A methionine on a helix is the most distinctive residue of the site examined here on small ribosomal subunit protein uS10. Nearby lie an arginine, several aliphatic side chains, a short loop and the edge of a β-sheet. The binder is a nanobody of 116 residues. Every structure and binding outcome described below is a computational prediction, not a measurement.

Target sequence: MPKIRIKLRGFDHKTLDASAQKIVEAARRSGAQVSGPIPLPTRVRRFTVIRGPFKHKDSREHFELRTHNRLVDIINPNRKTIEQLMTLDLPTGVEIEIKTVGGGR

Starting nanobody: EVKLVESGGGLVQPGGSLRLSCAASGSFSNLLEIGWYRQTPGKQRDLVADILIGGRTKYGDSVKGRFTISRDNTKNTVYLQMNSLKPEDTAVYYCYGVGIGNLYYWGQGTQVTVSS

Co-folded model of the target and the binder:
């Protein structure tokens, strides 16, 4: 069966989960079968920033940037499914990547 | 961000053929729909053809049987093969793409002129 795999990424997990739920609801309204949202491993990047004009000990700060990930699969989507996804109102800060499995050219 | 670039427009005699290309920056698998509209001066835009992420196609009534839309995922390109061209097909042809969440992308357009 053809499948659309949607990966969502963002820094705000509340916004990300709300967006994933909107996608799930839109696909279900179209009659498609949905799997997820499944949380994927959070990507953590760490940065060191030097505070002030001097490079002395204790002048450094460490920051973490957490990228949250969610996966939603839509099984056997139809034209109505695609149209529902096109019209969603999603907030900024959610990055989406789409792949087709088992059907696309 | 997806950027669409059209090519292949030009001047052709009635009955002739042209092939339009629409190249997408990055992977166009992130687009749910890719297609072509055309604009004749003073008229509303007409849907020419679209192709969905799953491969299904749709054609405007005036071009069915003469035009074929296809995609090449390896080149991130959608093609519009236009056969049996008529003067009525004269227009600016725009490639467009639609992503999840009201994300619309348009190319700059390419002129197709069919003159007798």
């Amino acid at each position: 069966m053809p499948k659309i795999r949607i990966k969502l990424r963002g820094f705000d997990h509340k916004t990300l989960d709300a967006s994933a739920q909107k996608i799930v609801e839109a696909a279900r309204r179209s009659g498609a079968q949905v799997s997820g949202p499944i949380p994927l491993p959070t990507r953590v990047r760490r940065f060191t920033v030097i505070r002030g004009p001097f490079k002395h000990k204790d002048s450094r700060e460490h920051f973490e940037l957490r990228t949250h990930n969610r996966l939603v699969d839509i099984i056997n989507p139809n034209r109505k499914t695609i149209e529902q996804l096109m019209t969603l109102d999603l907030p900024t800060g959610v990055e989406i990547e789409i792949k087709t499995v088992g059907g696309g050219r | 961000e997806v950027k669409l670039v059209e090519s292949g427009g030009g001047l052709v005699q009635p009955g002739g053929s042209l092939r339009l290309s629409c190249a997408a920056s990055g992977s166009f698998s992130n687009l749910l729909e890719i297609g072509w509209y055309r604009q004749t001066p003073g008229k509303q835009r007409d849907l020419v053809a679209d192709i969905l992420i799953g491969g299904r196609t749709k054609y405007g009534d005036s071009v069915k049987g003469r035009f074929t839309i296809s995609r090449d995922n390896t080149k991130n390109t959608v093609y519009l093969q236009m056969n049996s061209l008529k003067p009525e097909d004269t227009a600016v042809y725009y490639c467009y793409g639609v992503g999840i969440g009201n994300l619309y992308y348009w190319g700059q357009g390419t002129q197709v002129t069919v003159s007798s």

Residues are numbered sequentially along each chain, without an antibody numbering scheme. In the starting model, the binder's CDR1 lies against the target strand around Ile98 and the helix bearing Met86. CDR2 faces target Arg79, which forms a salt bridge with binder Asp50, and CDR3 reaches the end of the helix. Each trial alters the best design so far, called the baseline.

## Trial 1: Gly101

G101S adds a side chain to a CDR3 glycine whose backbone hydrogen-bonds to that of target Leu85. Introducing it lowers the predicted affinity. The variant has no reliable docked structure, so contacts cannot explain the loss. In these surroundings, the loop may depend on the flexibility of glycine.

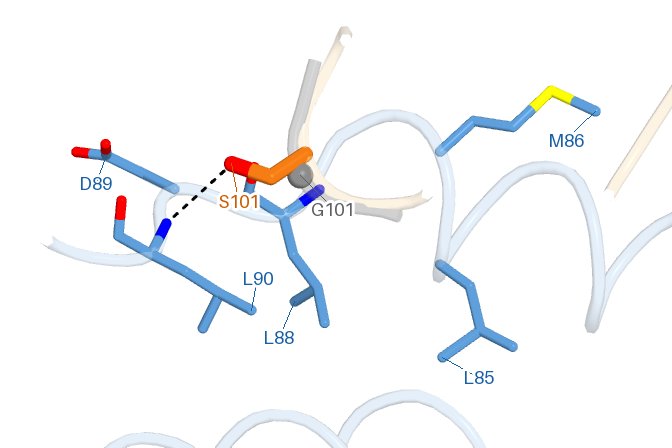
G101S beside target Leu85, Met86 and Leu88 to Leu90, with the old side chain gray, the new one orange and target residues blue. These views use one predicted model apiece and draw its polar contacts as dashes; the discussion ignores those that don't recur across predictions.

## Trial 2: Ser29, Asn30 and Leu52

S29F/N30I/L52T replaces Ser29 and Asn30 of CDR1, both hydrogen-bonded to the backbone of target Ile98, and Leu52 of CDR2, which rests against target Arg79 and Ile82. On the computed evidence, the combination is a loss for binding. No dependable pose emerges. The new CDR1 side chains cannot hydrogen-bond to the strand, a plausible cause, but no substitution can be blamed individually.

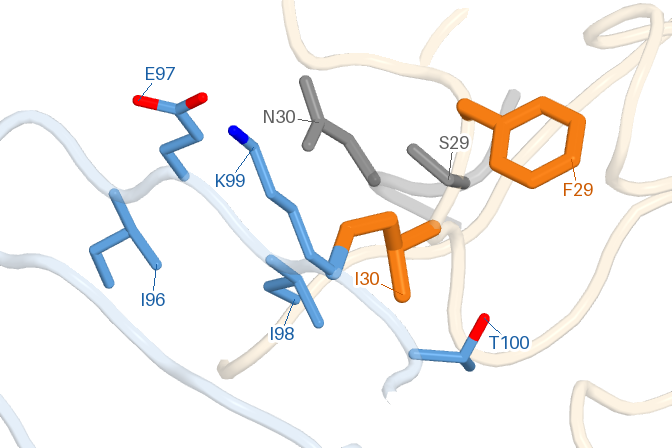
S29F and N30I along the target strand from Ile96 to Thr100.

## Trial 3: Arg56

R56S shortens a CDR2 residue that has no persistent contact with the target. It appears beneficial to predicted binding and enters the baseline. Ser56 grazes target Arg79, while binder Ile100 exchanges target Ile6 for Leu85. Removing a long, positively charged side chain from this spot may ease the approach to Arg79.

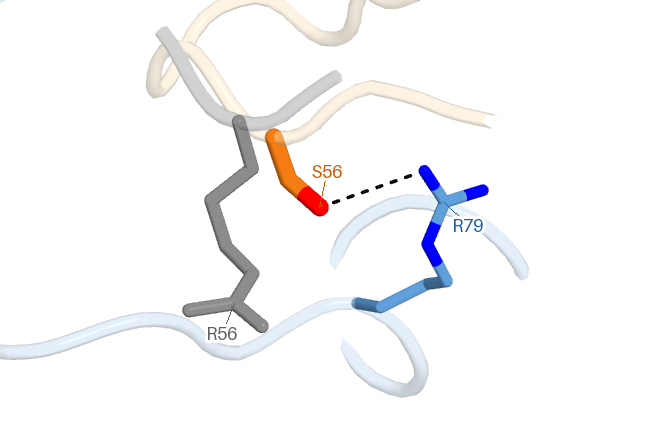
R56S near target Arg79.

## Trial 4: Thr57

T57K alters the next CDR2 residue, which only brushes target Arg79. Introducing it leaves the predicted affinity about the same, and it is not retained. Lys57 makes equally marginal contact, suggesting that the position is too peripheral for its charge to matter.

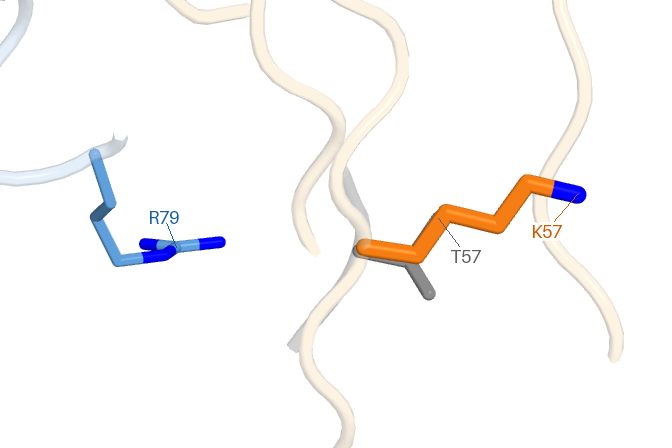
T57K near target Arg79.

## Trial 5: Asn102

N102L replaces a CDR3 asparagine that shares a backbone hydrogen bond with target Met86. By prediction, it is a loss for binding. Leu102 keeps that bond and lies against Met86, but binder Gly101 shifts its backbone bond from target Leu85 to Met86, and binder Ile100 loses target Ile23 and Ile96. The added hydrophobic contact seems to displace the loop from a better seat.

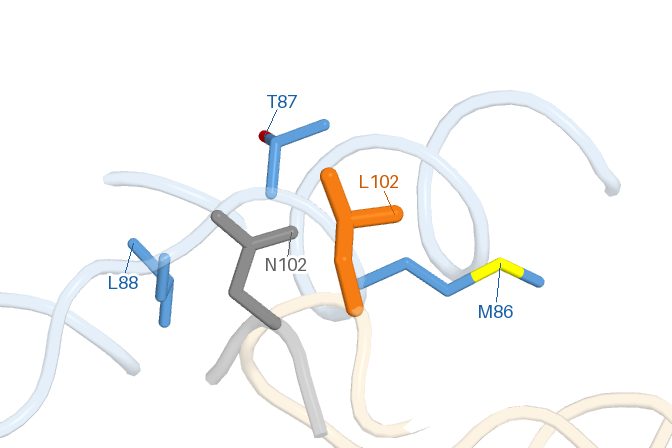
N102L beside target Met86, Thr87 and Leu88.

## Trial 6: Glu33

E33M replaces a CDR1 glutamate that makes only glancing contact with target Met86. It appears beneficial to modelled binding and is carried forward. Met33 packs against Met86, and a flexible, nonpolar side chain probably suits that sulfur-containing surface better than a carboxylate, which prefers water.

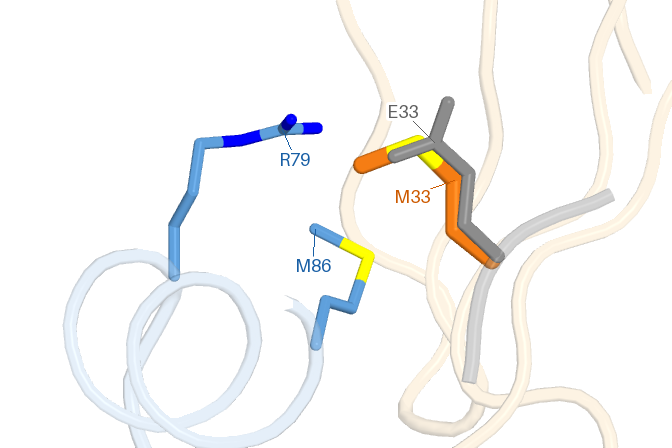
E33M with target Met86 and Arg79.

## Trial 7: Leu52

L52E places an acid where the binder's leucine lies against target Arg79 and Ile82. Introducing it lowers the predicted affinity. Glu52 keeps these contacts and forms a salt bridge with Arg79, while binder Ile100 moves from target Leu85 to Ile6. Since binder Asp50 already pairs with Arg79, another acid may gain too little to repay the burial of its charge beside Ile82.

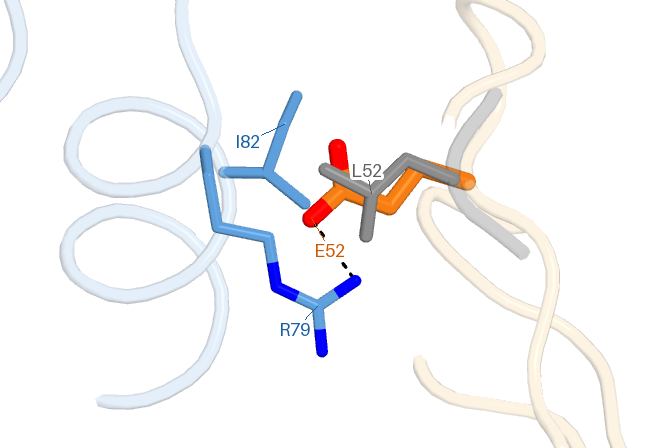
L52E against target Arg79 and Ile82.

## Trial 8: Leu32, Ile53 and Asn102

L32M/I53R/N102A touches every CDR. Binder Leu32 sits among target Ile82, Leu85, Met86 and Ile98, binder Ile53 meets target Ile4 and Thr100, and binder Asn102 contacts target Met86 and Thr87. In the models, the combination is a large loss for binding.

Met32 no longer reaches Leu85 or Ile98, Arg53 exchanges Thr100 for Ile98, and Ala102 keeps its backbone bond but loses Thr87. Binder Ile100 also leaves target Ile23 for Ile6. Poorer hydrophobic packing is a likely cause, though it cannot be apportioned among the substitutions.

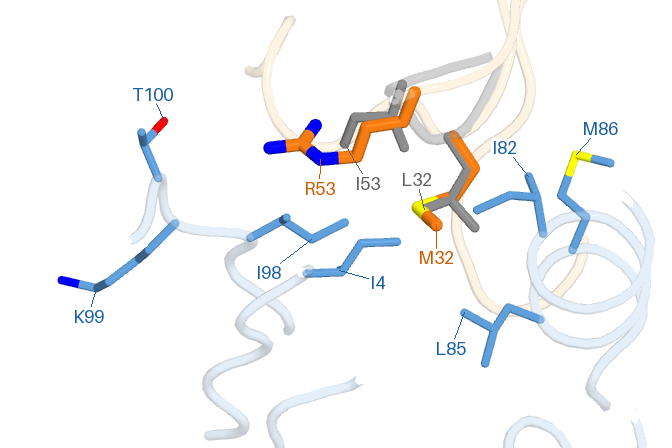
L32M and I53R among target Ile4, Ile82, Leu85, Met86, Ile98 and Thr100.

## Trial 9: Gly55 and Gly101

G55L/G101Q enlarges Gly55 of CDR2, which has no stable target contact, and Gly101 of CDR3, whose backbone bonds to target Leu85. The pair appears strongly detrimental to predicted binding. The variant cannot be placed reliably on the target. Either larger side chain could crowd or distort its loop, and their effects are not separable.

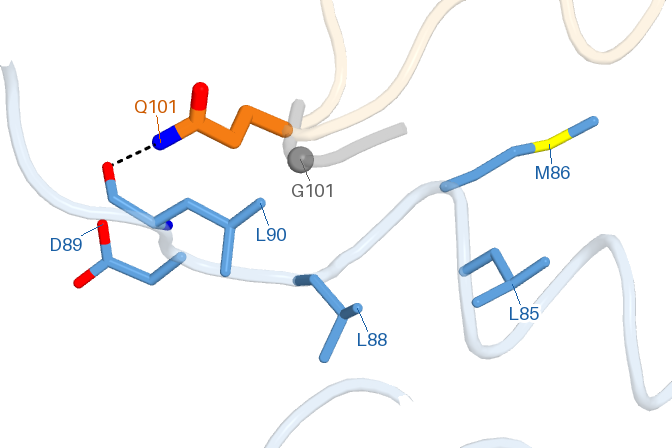
G101Q beside target Leu85, Met86 and Leu88 to Leu90.

## Trial 10: Leu32

L32G removes the binder side chain lodged among target Ile82, Leu85, Met86 and Ile98. Introducing it sharply lowers the predicted affinity. Gly32 only skims Ile82 and Met86, binder Asn30 loses its hydrogen bonds to the target strand, and binder Met33 leaves Met86. New contacts from binder Ile53 and Ile100 do not compensate. Leu32 thus seems both to fill the groove between helix and strand and to hold the rest of CDR1 in place.

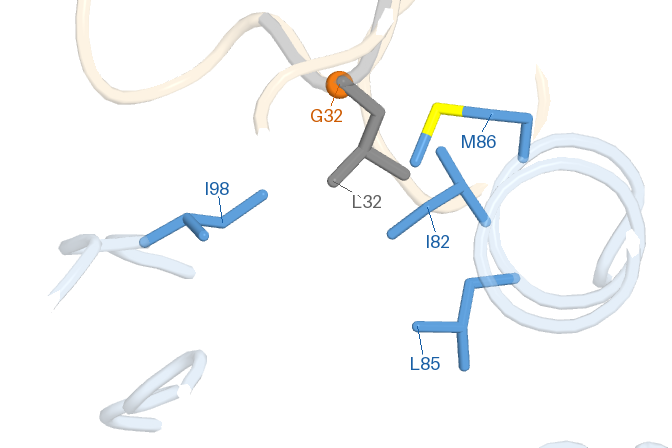
L32G among target Ile82, Leu85, Met86 and Ile98.

## Trial 11: Val98 and Gly101

V98K/G101M alters CDR3 at Val98, which rests on target Met86, and Gly101, which bonds to the backbone of target Leu85. The calculations make it a loss for binding. Lys98 still meets Met86, whereas Met101 bonds to the backbone of target Leu88 instead and lies against Leu90. Binder Ile100 likewise moves from Leu85 to Leu88. The extra bulk may push the loop away from the helix, but neither substitution is isolated.

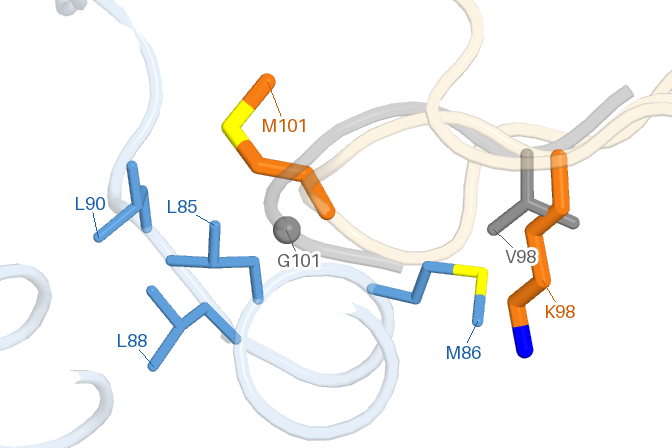
V98K and G101M with target Leu85, Met86, Leu88 and Leu90.

## Trial 12: Val98

V98I adds a single carbon to the binder's valine resting on target Met86. It appears detrimental to predicted binding. Ile98 of the binder touches the same residue, so the contacts offer no explanation, although space beside Met86 may be limited.

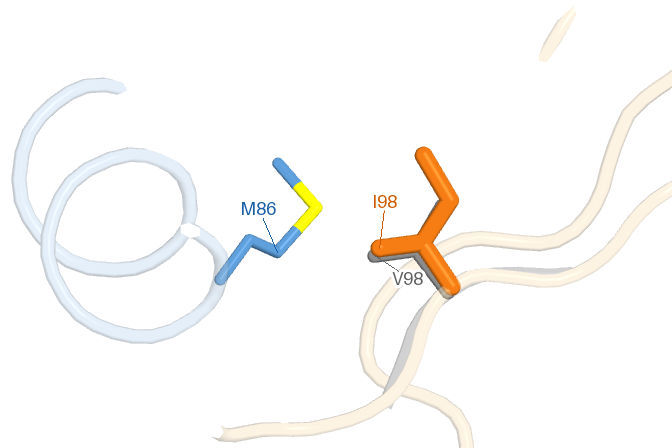
V98I against target Met86.

## Trial 13: Ile34, Leu52 and Gly101

I34M/L52T/G101S combines changes at binder Ile34, which has no lasting target contact, Leu52, which lies on target Arg79 and Ile82, and Gly101, which bonds to target Leu85. Introducing them raises the predicted affinity, and all three join the baseline.

Met34 stays out of the interface, and Thr52 keeps the contacts of leucine. Ser101 forms backbone hydrogen bonds with target Leu85 and Met86, bonds through its hydroxyl to the backbone of Leu88 and Leu90, and lies against Leu90. In CDR1, Ser29 gains target Glu97, and Asn30 rearranges its strand bonds to pair with the backbone of target Ile98 and reach that of Thr100.

A small hydroxyl is well suited to the exposed backbone at a helix end. Yet G101S alone lowers predicted binding in trial 1, and L52T belongs to the unfavorable combination of trial 2. Their value may therefore depend on the accompanying substitutions or on those adopted since, and none can take sole credit.

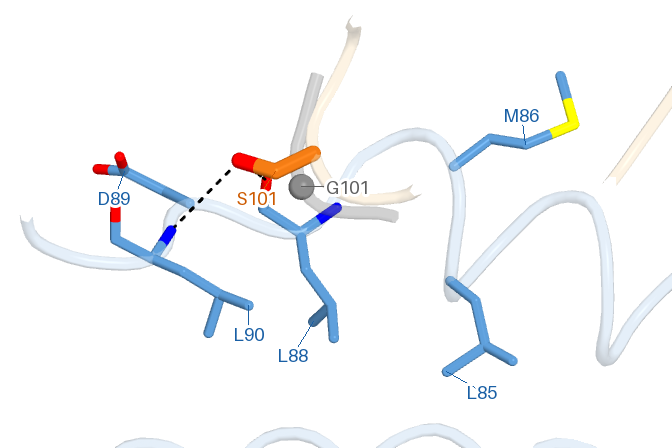
G101S beside target Leu85, Met86 and Leu88 to Leu90.

## Trial 14: Lys58

K58D reverses the charge of a CDR2 lysine that lies against target Arg79 despite their like charges. On the computed evidence, it is a loss for binding. Asp58 scarcely reaches Arg79 and forms no salt bridge. The packing of the long lysine chain may outweigh its repulsion, and an acid may sit poorly near binder Asp50 and target Glu83.

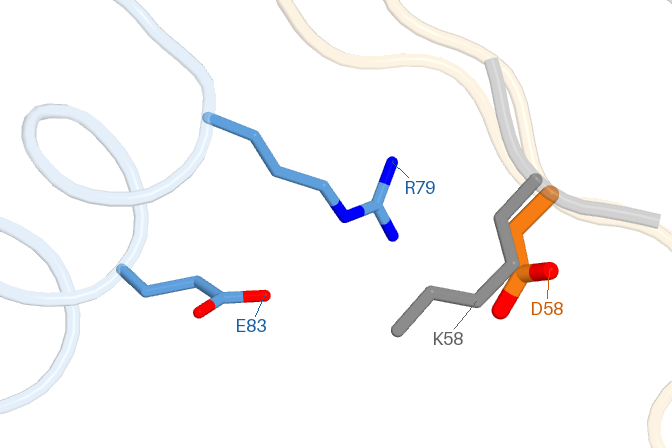
K58D with target Arg79 and Glu83.

## Trial 15: Asn30 and Val98

N30Q/V98S lengthens binder Asn30, which runs along target Ile98, Lys99 and Thr100, and shrinks binder Val98, which rests on target Met86. The pair appears beneficial to predicted binding and is carried forward. Gln30 preserves the strand contacts and adds a hydrogen bond to the Thr100 side chain, while Ser98 still meets Met86. The longer reach of the amide, reduced crowding beside Met86, or both could account for the gain.

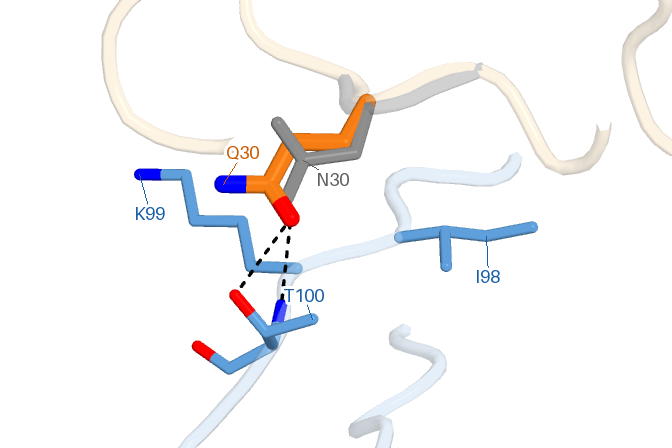
N30Q along target Ile98, Lys99 and Thr100.

## Trial 16: Ser98

S98A removes the hydroxyl from the binder's serine beside target Met86. Introducing it keeps the predicted affinity about level, and serine stays in the baseline. Ala98 makes the same contact, so the hydroxyl seems dispensable. Together with V98I, this suggests that size matters more here than polarity.

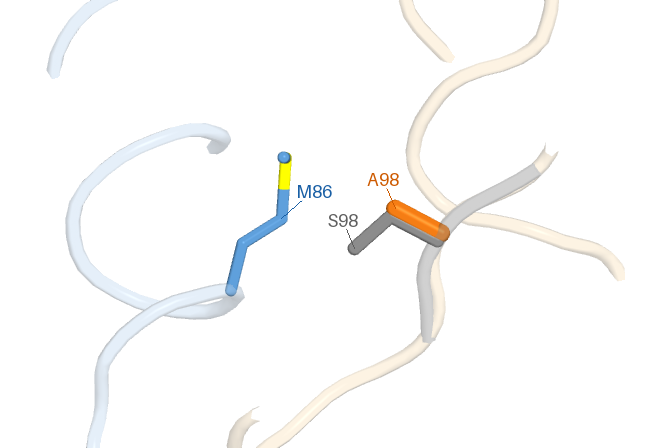
S98A against target Met86.

## Trial 17: Ser29, Thr52 and Ile100

S29W/T52Y/I100N again spans the CDRs. Binder Ser29 contacts target Glu97 and the Ile98 backbone, binder Thr52 meets target Arg79 and Ile82, and binder Ile100 nestles among target Ile23, Leu85, Leu90, Ile96 and Ile98. By prediction, the combination is a severe loss for binding, and it is discarded. No trustworthy pose is obtained. An amide in a hydrophobic pocket and aromatic rings in place of small residues are all plausible causes.

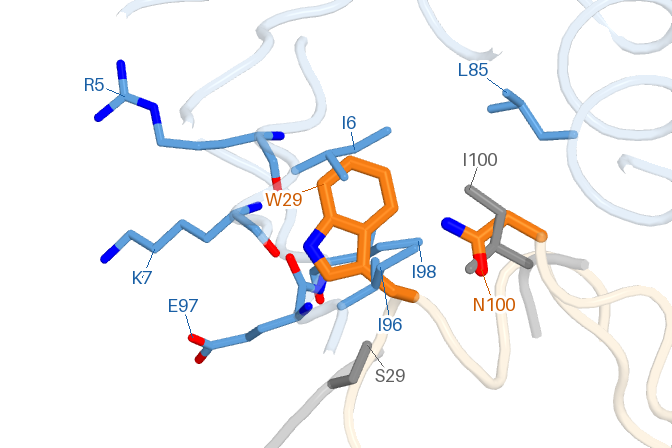
S29W and I100N, with the variant superimposed on the baseline pose, near target Arg5 to Lys7, Leu85 and Ile96 to Ile98.

## What the target asks of a binder

The best design is that of trial 15, carrying N30Q/E33M/I34M/L52T/R56S/V98S/G101S. Its interface is modelled with confidence, and its predicted binding is far better than that of the starting nanobody.

Final nanobody: EVKLVESGGGLVQPGGSLRLSCAASGSFSQLLMMGWYRQTPGKQRDLVADITIGGSTKYGDSVKGRFTISRDNTKNTVYLQMNSLKPEDTAVYYCYGSGISNLYYWGQGTQVTVSS

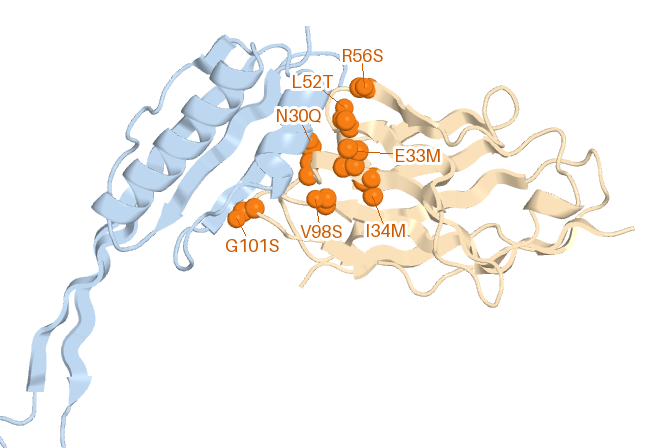
The whole final complex, with the target pale blue, the binder pale orange and side chains that differ from the start as orange spheres.

The predictions favor a hydrophobic center, with binder Leu32 and Ile100 filling the groove between the target's helix and strand and binder Ile53 covering target Ile4, Ile82 and Thr100. The evidence is most direct for Leu32, since the other two are changed only in combinations. Against target Met86, the models prefer methionine to glutamate at binder position 33, and a small residue, serine or alanine, at position 98.

Around this center, they favor polar residues that engage the target's backbone: binder Ser29 and Gln30 along the strand, and Ser101 and Asn102 at the helix end, with serine at 101 succeeding only alongside other substitutions. At target Arg79, the favored arrangement is the salt bridge from binder Asp50, an uncharged residue of modest size at 52, serine at 56 and lysine at 58. Position 57 accepts threonine or lysine.

The predictions argue against emptying position 32, placing acids at 52 or 58, enlarging position 98 and putting leucine at 102. Bulky residues at 29 or 101 and a polar one at 100 also warrant caution, as they occur only in combinations predicted to bind less well.